Designing an antibody against an archaeal KTSC domain

An arginine projects from a loop of the target, a KTSC domain-containing protein from an archaeon, toward the heavy chain of an antibody Fv. Every structure and binding outcome here comes from computation, not experiment. Numbering runs sequentially along each chain.

Target: MAKVKMVSVESSNIEAVGYDEQKEELFIEFKNKGENTTYKYRGVPSKKYDSMVKADSVGRFFHKHIRGLYTFKKLRNE

Starting antibody: VH: EVQLVESGGGLVQPGGSLRLSCAASGFTYNYFEAHWVRQAPGKGLEWVAYILTDEDLIYYADSVKGRFTISADTSKNTAYLQMNSLRAEDTAVYYCARDFEPDPDDDGYKSYWGQGTLVTVSS VL: DIQMTQSPSSLSASVGDRVTITCRASQSIDNPVAWYQQKPGKAPKLLIYSFSNLASGVPSRFSGSRSGTDFTLTISSLQPEDFATYYCQQRGLFTGLTFGQGTKVEIK

Structure prediction before any mutation:
Amino acid sequence: MAKVKMVSVESSNIEAVGYDEQKEELFIEFKNKGENTTYKYRGVPSKKYDSMVKADSVGRFFHKHIRGLYTFKKLRNE
Amino acid sequence: EVQLVESGGGLVQPGGSLRLSCAASGFTYNYFEAHWVRQAPGKGLEWVAYILTDEDLIYYADSVKGRFTISADTSKNTAYLQMNSLRAEDTAVYYCARDFEPDPDDDGYKSYWGQGTLVTVSS
Amino acid sequence: DIQMTQSPSSLSASVGDRVTITCRASQSIDNPVAWYQQKPGKAPKLLIYSFSNLASGVPSRFSGSRSGTDFTLTISSLQPEDFATYYCQQRGLFTGLTFGQGTKVEIK
């Protein structure tokens, strides 16, 4: 489960995002059929999170600037 | 289980056209994403085209711009590559691929590729 | 589009050898670099993403690094299953998602 405040976003594929400034960890909750899945991305600068939340499309930002750049952990839902 | 299957390859004369299909299964997303990558016989890999339907992202390699068109039908989980004005240098095995996909069993990325479909452009 | 030049084009090595493959971008890039392994008759397999991160299931004997426009794939102790062709790829959508020409690693 995410330990940070999650902010809802308007996206067809992303439900919410959150950020832990101290750990530099980005949280993204993805929409799925059934249960949503949250991923924690490591080493993401706060400036990049700020840009993501200001982007015209959070989903496009993810694909261009987050996906494939950072290691991650899939957080388990119970 | 994620799976990609290409079809539509064959023999065509220069100046001709072919339409390739990439059928995907095992994805649970509300969008469709795919790359086309080709490999000429005995040669290296060449990226050809990319589509992401939800964000209206479509990109082409310089070598195919204006001749190839990528499209997708999200309801069928299928991408298409319409290849027009084919040239001999377009002869290759064409792969579709889904890059940087989270592994369901691990905290890492995988890529998924189809088996490839051969396009031969010859007189 | 950015060109990626691999060296060497081929090499011969023995099991247990340390192998180093270099890829150089034609200009400075902000884009991530990935590495792929391809065996004859098979589709490529992702090894390394974003310069140095291992893809899922890739053994720790593989590593990647960056120095300026030079990118390196290292196999610390070559195994029989590592004989294959290796490709680097720059991951810029606007700059062609360009692969290097490949490096074939053969049994000596």

That arginine, Arg67, forms a salt bridge with heavy Glu33. Target residues 67 to 74 run past CDR-H3 and the light chain, while CDR-H2 meets the helix bearing Arg60, His63 and Lys64. Each design is compared with the parent sequence, the best so far.

What happens on changing light tyrosine 49 to phenylalanine?

Result: The design is predicted to bind more weakly and is dropped. This framework tyrosine rests against target Gly68, whereas the variant cannot be placed reliably. The missing hydroxyl may matter, though the contacts do not show why.

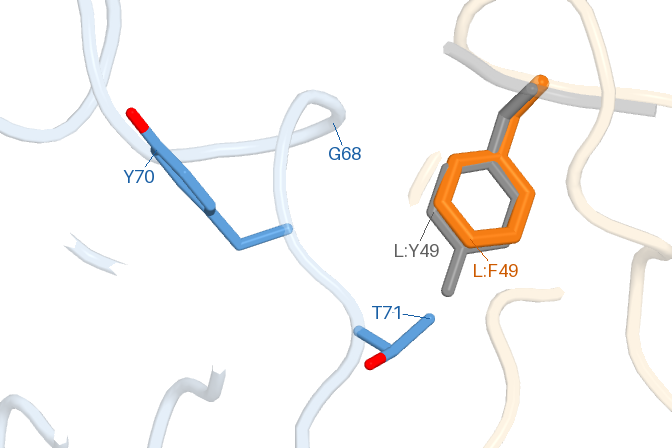
Light tyrosine 49 to phenylalanine near target Gly68, Tyr70 and Thr71, with the old side chain gray, the new one orange and the target blue. Throughout, dashed lines are the polar contacts of just the one model drawn; the text goes by what most predictions agree on, which may be fewer bonds.

What follows from changing light asparagine 53 to leucine in CDR-L2?

Result: Predicted binding is weaker, so the parent stays. Leucine keeps asparagine's contact with target Thr71 and adds Tyr70, but heavy Tyr31 leaves target His63 and heavy Asp107 loses its hydrogen bond to the target's Lys74 backbone. Extra bulk may shift the antibody.

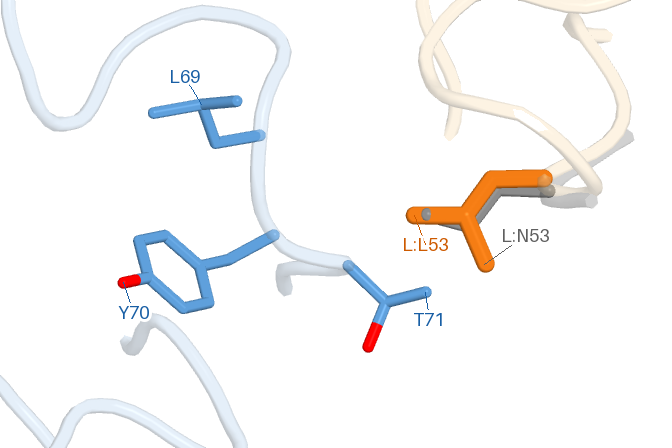
Light asparagine 53 to leucine beside target Leu69, Tyr70 and Thr71.

How about light asparagine 53 to glutamine?

Result: This design is also predicted to bind more weakly and is set aside. Glutamine still touches target Thr71, and light Ser50 gains a hydrogen bond to the Gly68 backbone. However, heavy Tyr31 leaves His63 and heavy Glu55 loses a bond to the Arg60 backbone. A larger side chain seems unwelcome even when polar.

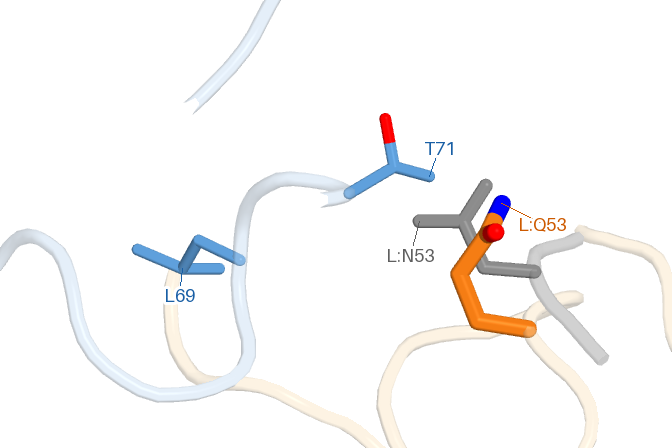
Light asparagine 53 to glutamine beside target Leu69 and Thr71.

What if heavy asparagine 30 to aspartate, phenylalanine 100 to glutamate and tyrosine 109 to leucine are combined?

Result: The combination is predicted to bind far more weakly and is discarded. In the parent, Asn30 of CDR-H1 grazes target Ser12 and Asn13. In CDR-H3, Phe100 lies against Arg67 and Gly68, and Tyr109 against Gly68 and Phe72. The variant has no dependable pose. Losing those rings may be costly, but no substitution can be singled out.

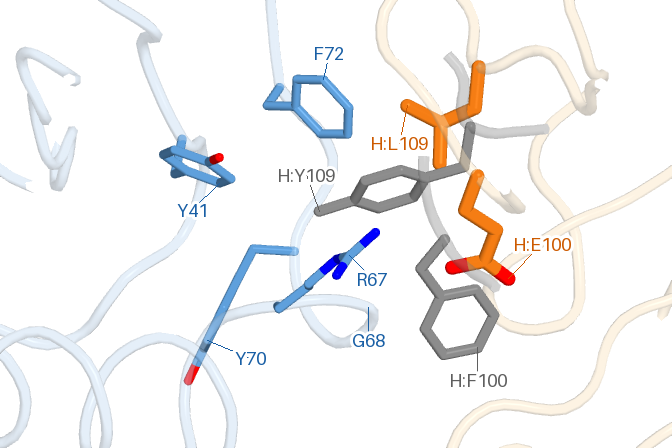
Heavy tyrosine 109 to leucine and phenylalanine 100 to glutamate near target Arg67, Gly68 and Phe72.

What comes of heavy leucine 52 to glutamate, leucine 57 to serine and aspartate 103 to glutamate together?

Result: Much weaker binding is predicted, and the parent stands. In CDR-H2, Leu52 covers target His63 and Leu57 leans on Arg60 and Lys64, while Asp103 of CDR-H3 has no steady partner. With the variant's placement uncertain, lost nonpolar cover on the helix is only a plausible explanation.

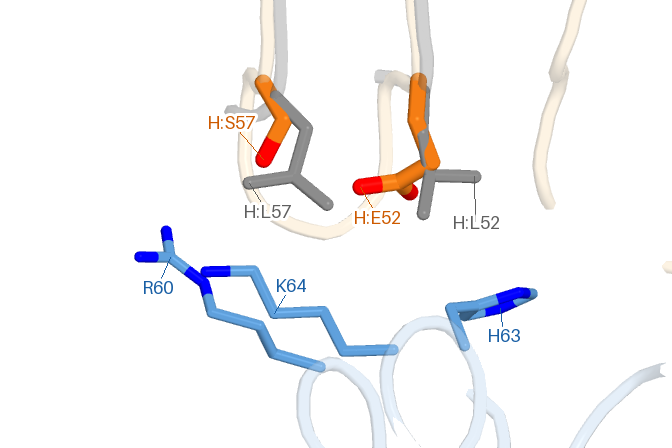
Heavy leucine 52 to glutamate and leucine 57 to serine, laid onto the parent's pose beside target Arg60, His63 and Lys64.

What does heavy glycine 108 to serine do in CDR-H3?

Result: The design is predicted to bind more tightly and becomes the parent sequence. Both residues only brush target Phe72, so contacts do not explain the gain. Serine, being less flexible, may steady the loop.

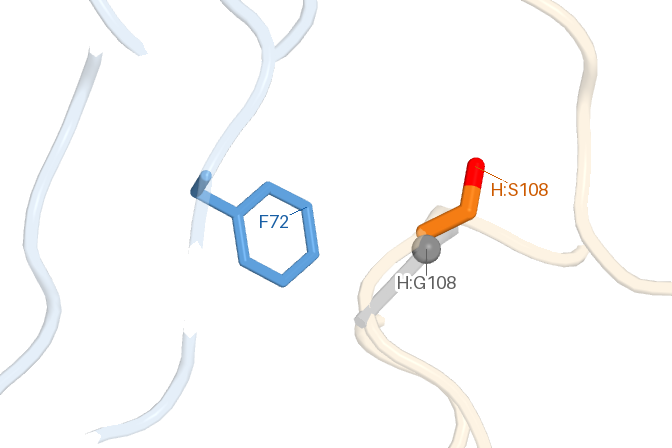
Heavy glycine 108 to serine near target Phe72.

How does light proline 32 to methionine fare in CDR-L1?

Result: Predicted binding is about the same, and proline stays. Either nonpolar side chain rests on target Leu69, and methionine's reach finds no new partner.

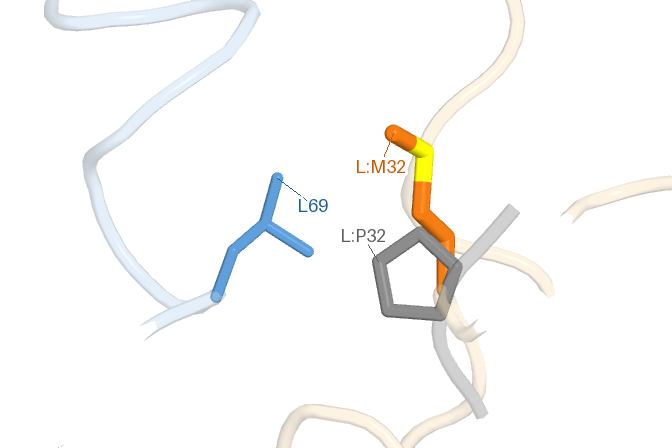
Light proline 32 to methionine against target Leu69.

What is the effect of heavy tyrosine 109 to tryptophan?

Result: It is predicted to bind far more weakly and is rejected. Tryptophan keeps contact with target Gly68 and Phe72, adds Tyr41 and Arg67, and hydrogen-bonds to the Tyr70 backbone. Tyrosine's bond to the Gly68 backbone disappears, suggesting that this bond and a snug fit outweigh broader contact.

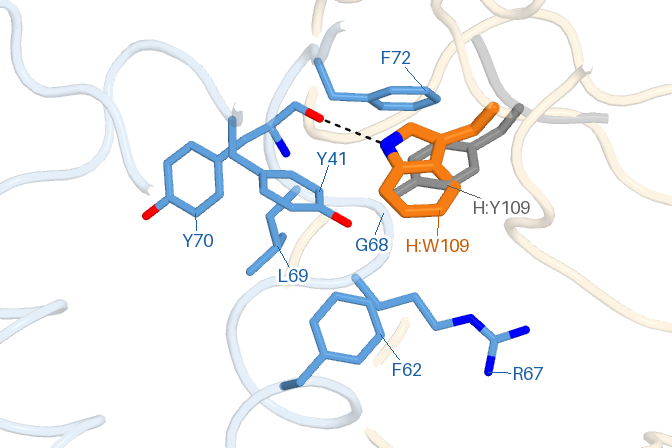
Heavy tyrosine 109 to tryptophan among target Tyr41, Arg67, Gly68, Tyr70 and Phe72.

What about heavy tyrosine 31 to lysine, phenylalanine 100 to valine and serine 108 to leucine at once?

Result: Predicted binding falls sharply, leaving the parent unchanged. Before, Tyr31 of CDR-H1 touches target Asn13, Phe100 covers Arg67 and Gly68, and Ser108 skims Phe72. Afterward, no trustworthy pose emerges. Lysine may be repelled by this basic surface, but the effects cannot be separated.

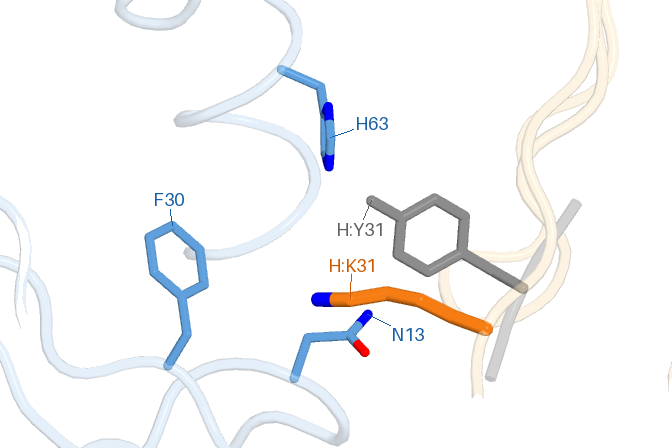
Heavy tyrosine 31 to lysine near target Asn13, Phe30 and His63.

How does heavy serine 108 to threonine compare?

Result: No real change in binding is predicted, so serine remains. Threonine likewise only skims target Phe72, its extra methyl apparently tolerated but unused.

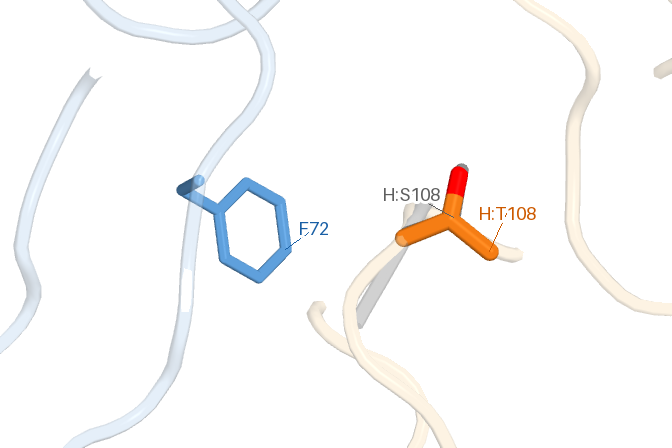
Heavy serine 108 to threonine near target Phe72.

What happens with heavy aspartate 107 to serine in CDR-H3?

Result: The design is predicted to bind much more weakly and is dropped. In this parent, aspartate forms a salt bridge with target Lys73 and a hydrogen bond to the Lys74 backbone. Short, uncharged serine probably cannot replace that anchor, and the variant's pose is unresolved.

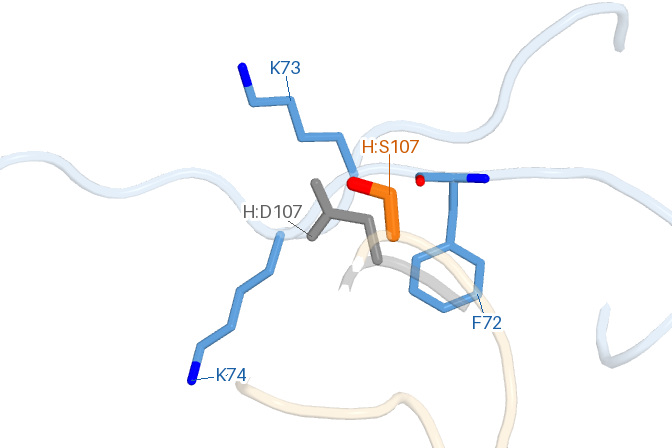
Heavy aspartate 107 to serine beside target Phe72, Lys73 and Lys74.

What follows from light serine 50 to glycine in CDR-L2?

Result: Tighter binding is predicted, making this the new parent sequence. Serine touches target Leu69 and hydrogen-bonds to its backbone, whereas glycine bonds backbone to backbone with Gly68. Light Phe51 now meets Leu69, and light Asn53 takes over the bond to its backbone. Heavy Asn30 reaches target Lys33, though heavy Glu101 loses a salt bridge with Arg67. Removing the side chain seems to let the loops nestle closer.

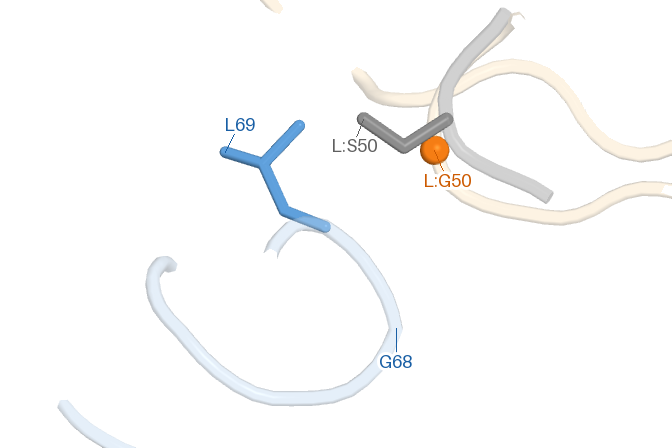
Light serine 50 to glycine beside target Gly68 and Leu69.

What if heavy glutamate 33 to aspartate, heavy phenylalanine 100 to methionine and light arginine 91 to lysine are combined?

Result: The design is predicted to bind more tightly, and all three substitutions carry forward. Asp33 in CDR-H1 keeps the salt bridge with target Arg67. Met100 preserves the backbone bond to Arg67 and the packing against it and Gly68. Light position 91, in CDR-L3, has no steady contact either way. Heavy Tyr29 gains target Phe30, heavy Tyr31 gains His63, and heavy Asn30 trades Lys33 for a bond to the Lys31 backbone. CDR-H1 may sit better, but no substitution alone earns the credit.

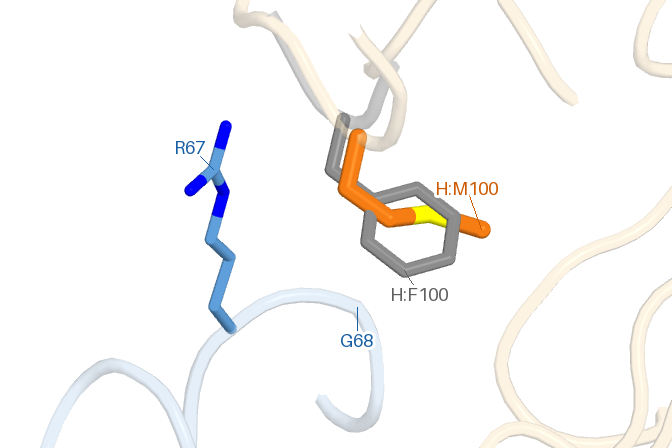
Heavy phenylalanine 100 to methionine against target Arg67 and Gly68.

What does heavy aspartate 107 to glutamine do?

Result: It is predicted to bind far more weakly, so aspartate stays. Glutamine still touches target Lys73 but loses the bond to the Lys74 backbone, and heavy Asp103 and Asp106 lose their backbone bonds to Lys74. Together with the serine design, this suggests that a short acidic side chain holds this part of CDR-H3 in place.

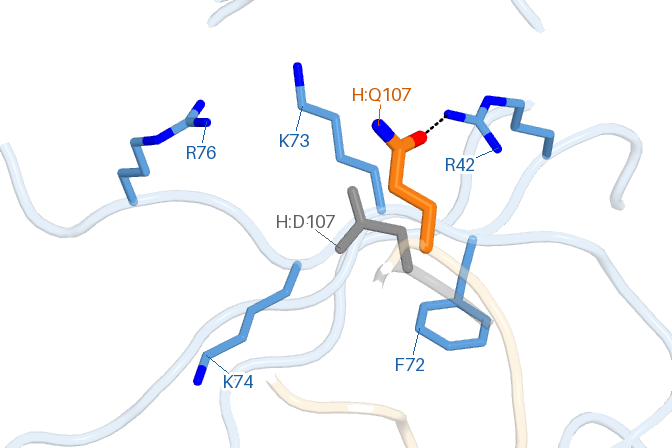
Heavy aspartate 107 to glutamine near target Phe72, Lys73 and Lys74.

How does light leucine 93 to asparagine fare in CDR-L3?

Result: Predicted binding hardly moves, and leucine is retained. Both residues merely graze target Lys64, so polarity probably matters little here.

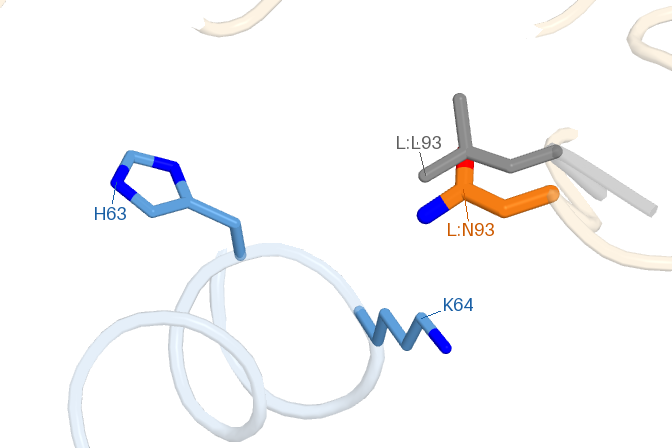
Light leucine 93 to asparagine near target His63 and Lys64.

What comes of heavy tyrosine 29 to arginine, heavy aspartate 99 to leucine and light asparagine 53 to serine together?

Result: The design is predicted to bind about as tightly as the parent, which is kept. Arg29 in CDR-H1 retains contact with target Phe30 and Tyr39 and adds hydrogen bonds to Asn32 and Tyr39. Leu99 in CDR-H3 keeps the backbone bond to Arg67. Light Ser53 loses the Leu69 bond and only brushes Thr71. Elsewhere, heavy Thr28, heavy Asp54 and light Lys91 gain hydrogen bonds, while heavy Asn30 loses its own. Gains and losses may cancel.

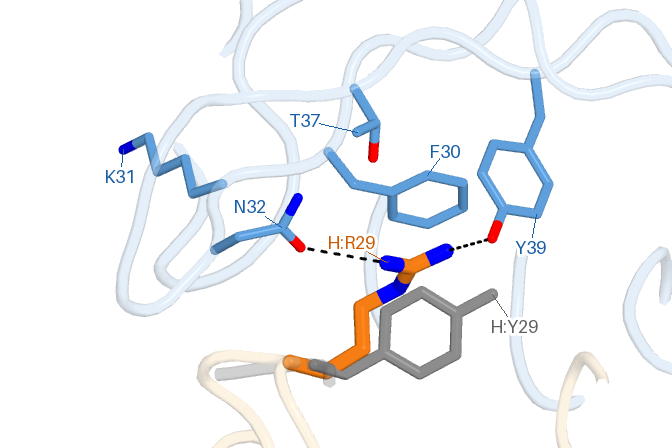
Heavy tyrosine 29 to arginine near target Phe30, Asn32 and Tyr39.

The best design overall carries heavy Asp33, Met100 and Ser108 with light Gly50 and Lys91. It is predicted to bind far more tightly than the starting antibody, with a confidently modelled interface.

Best design: VH: EVQLVESGGGLVQPGGSLRLSCAASGFTYNYFDAHWVRQAPGKGLEWVAYILTDEDLIYYADSVKGRFTISADTSKNTAYLQMNSLRAEDTAVYYCARDMEPDPDDDSYKSYWGQGTLVTVSS VL: DIQMTQSPSSLSASVGDRVTITCRASQSIDNPVAWYQQKPGKAPKLLIYGFSNLASGVPSRFSGSRSGTDFTLTISSLQPEDFATYYCQQKGLFTGLTFGQGTKVEIK

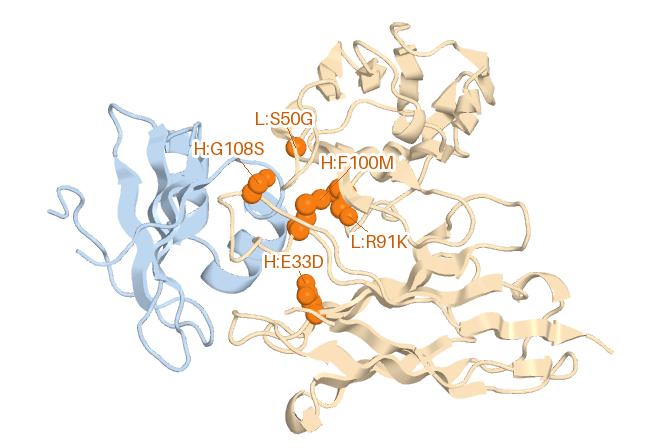
The whole final complex, with the target pale blue, the antibody pale orange and side chains that differ from the start as orange spheres.

For this target, the predictions favor acidic partners for its basic residues: heavy Asp33 and Glu101 at Arg67, and heavy Asp107 beside Lys73 and Lys74. Around target Gly68 and Leu69 they favor close backbone contact, with tyrosines at heavy 109 and light 49, glycine at light 50 and a compact polar residue at light 53. Heavy 108 suits serine or threonine. The best design also keeps nonpolar side chains at heavy 100, over Arg67, and at heavy 52 and 57, on the helix, though these change only in combinations. The predictions discourage enlarging heavy 109 or light 53, removing the hydroxyl at light 49, and neutralizing heavy 107.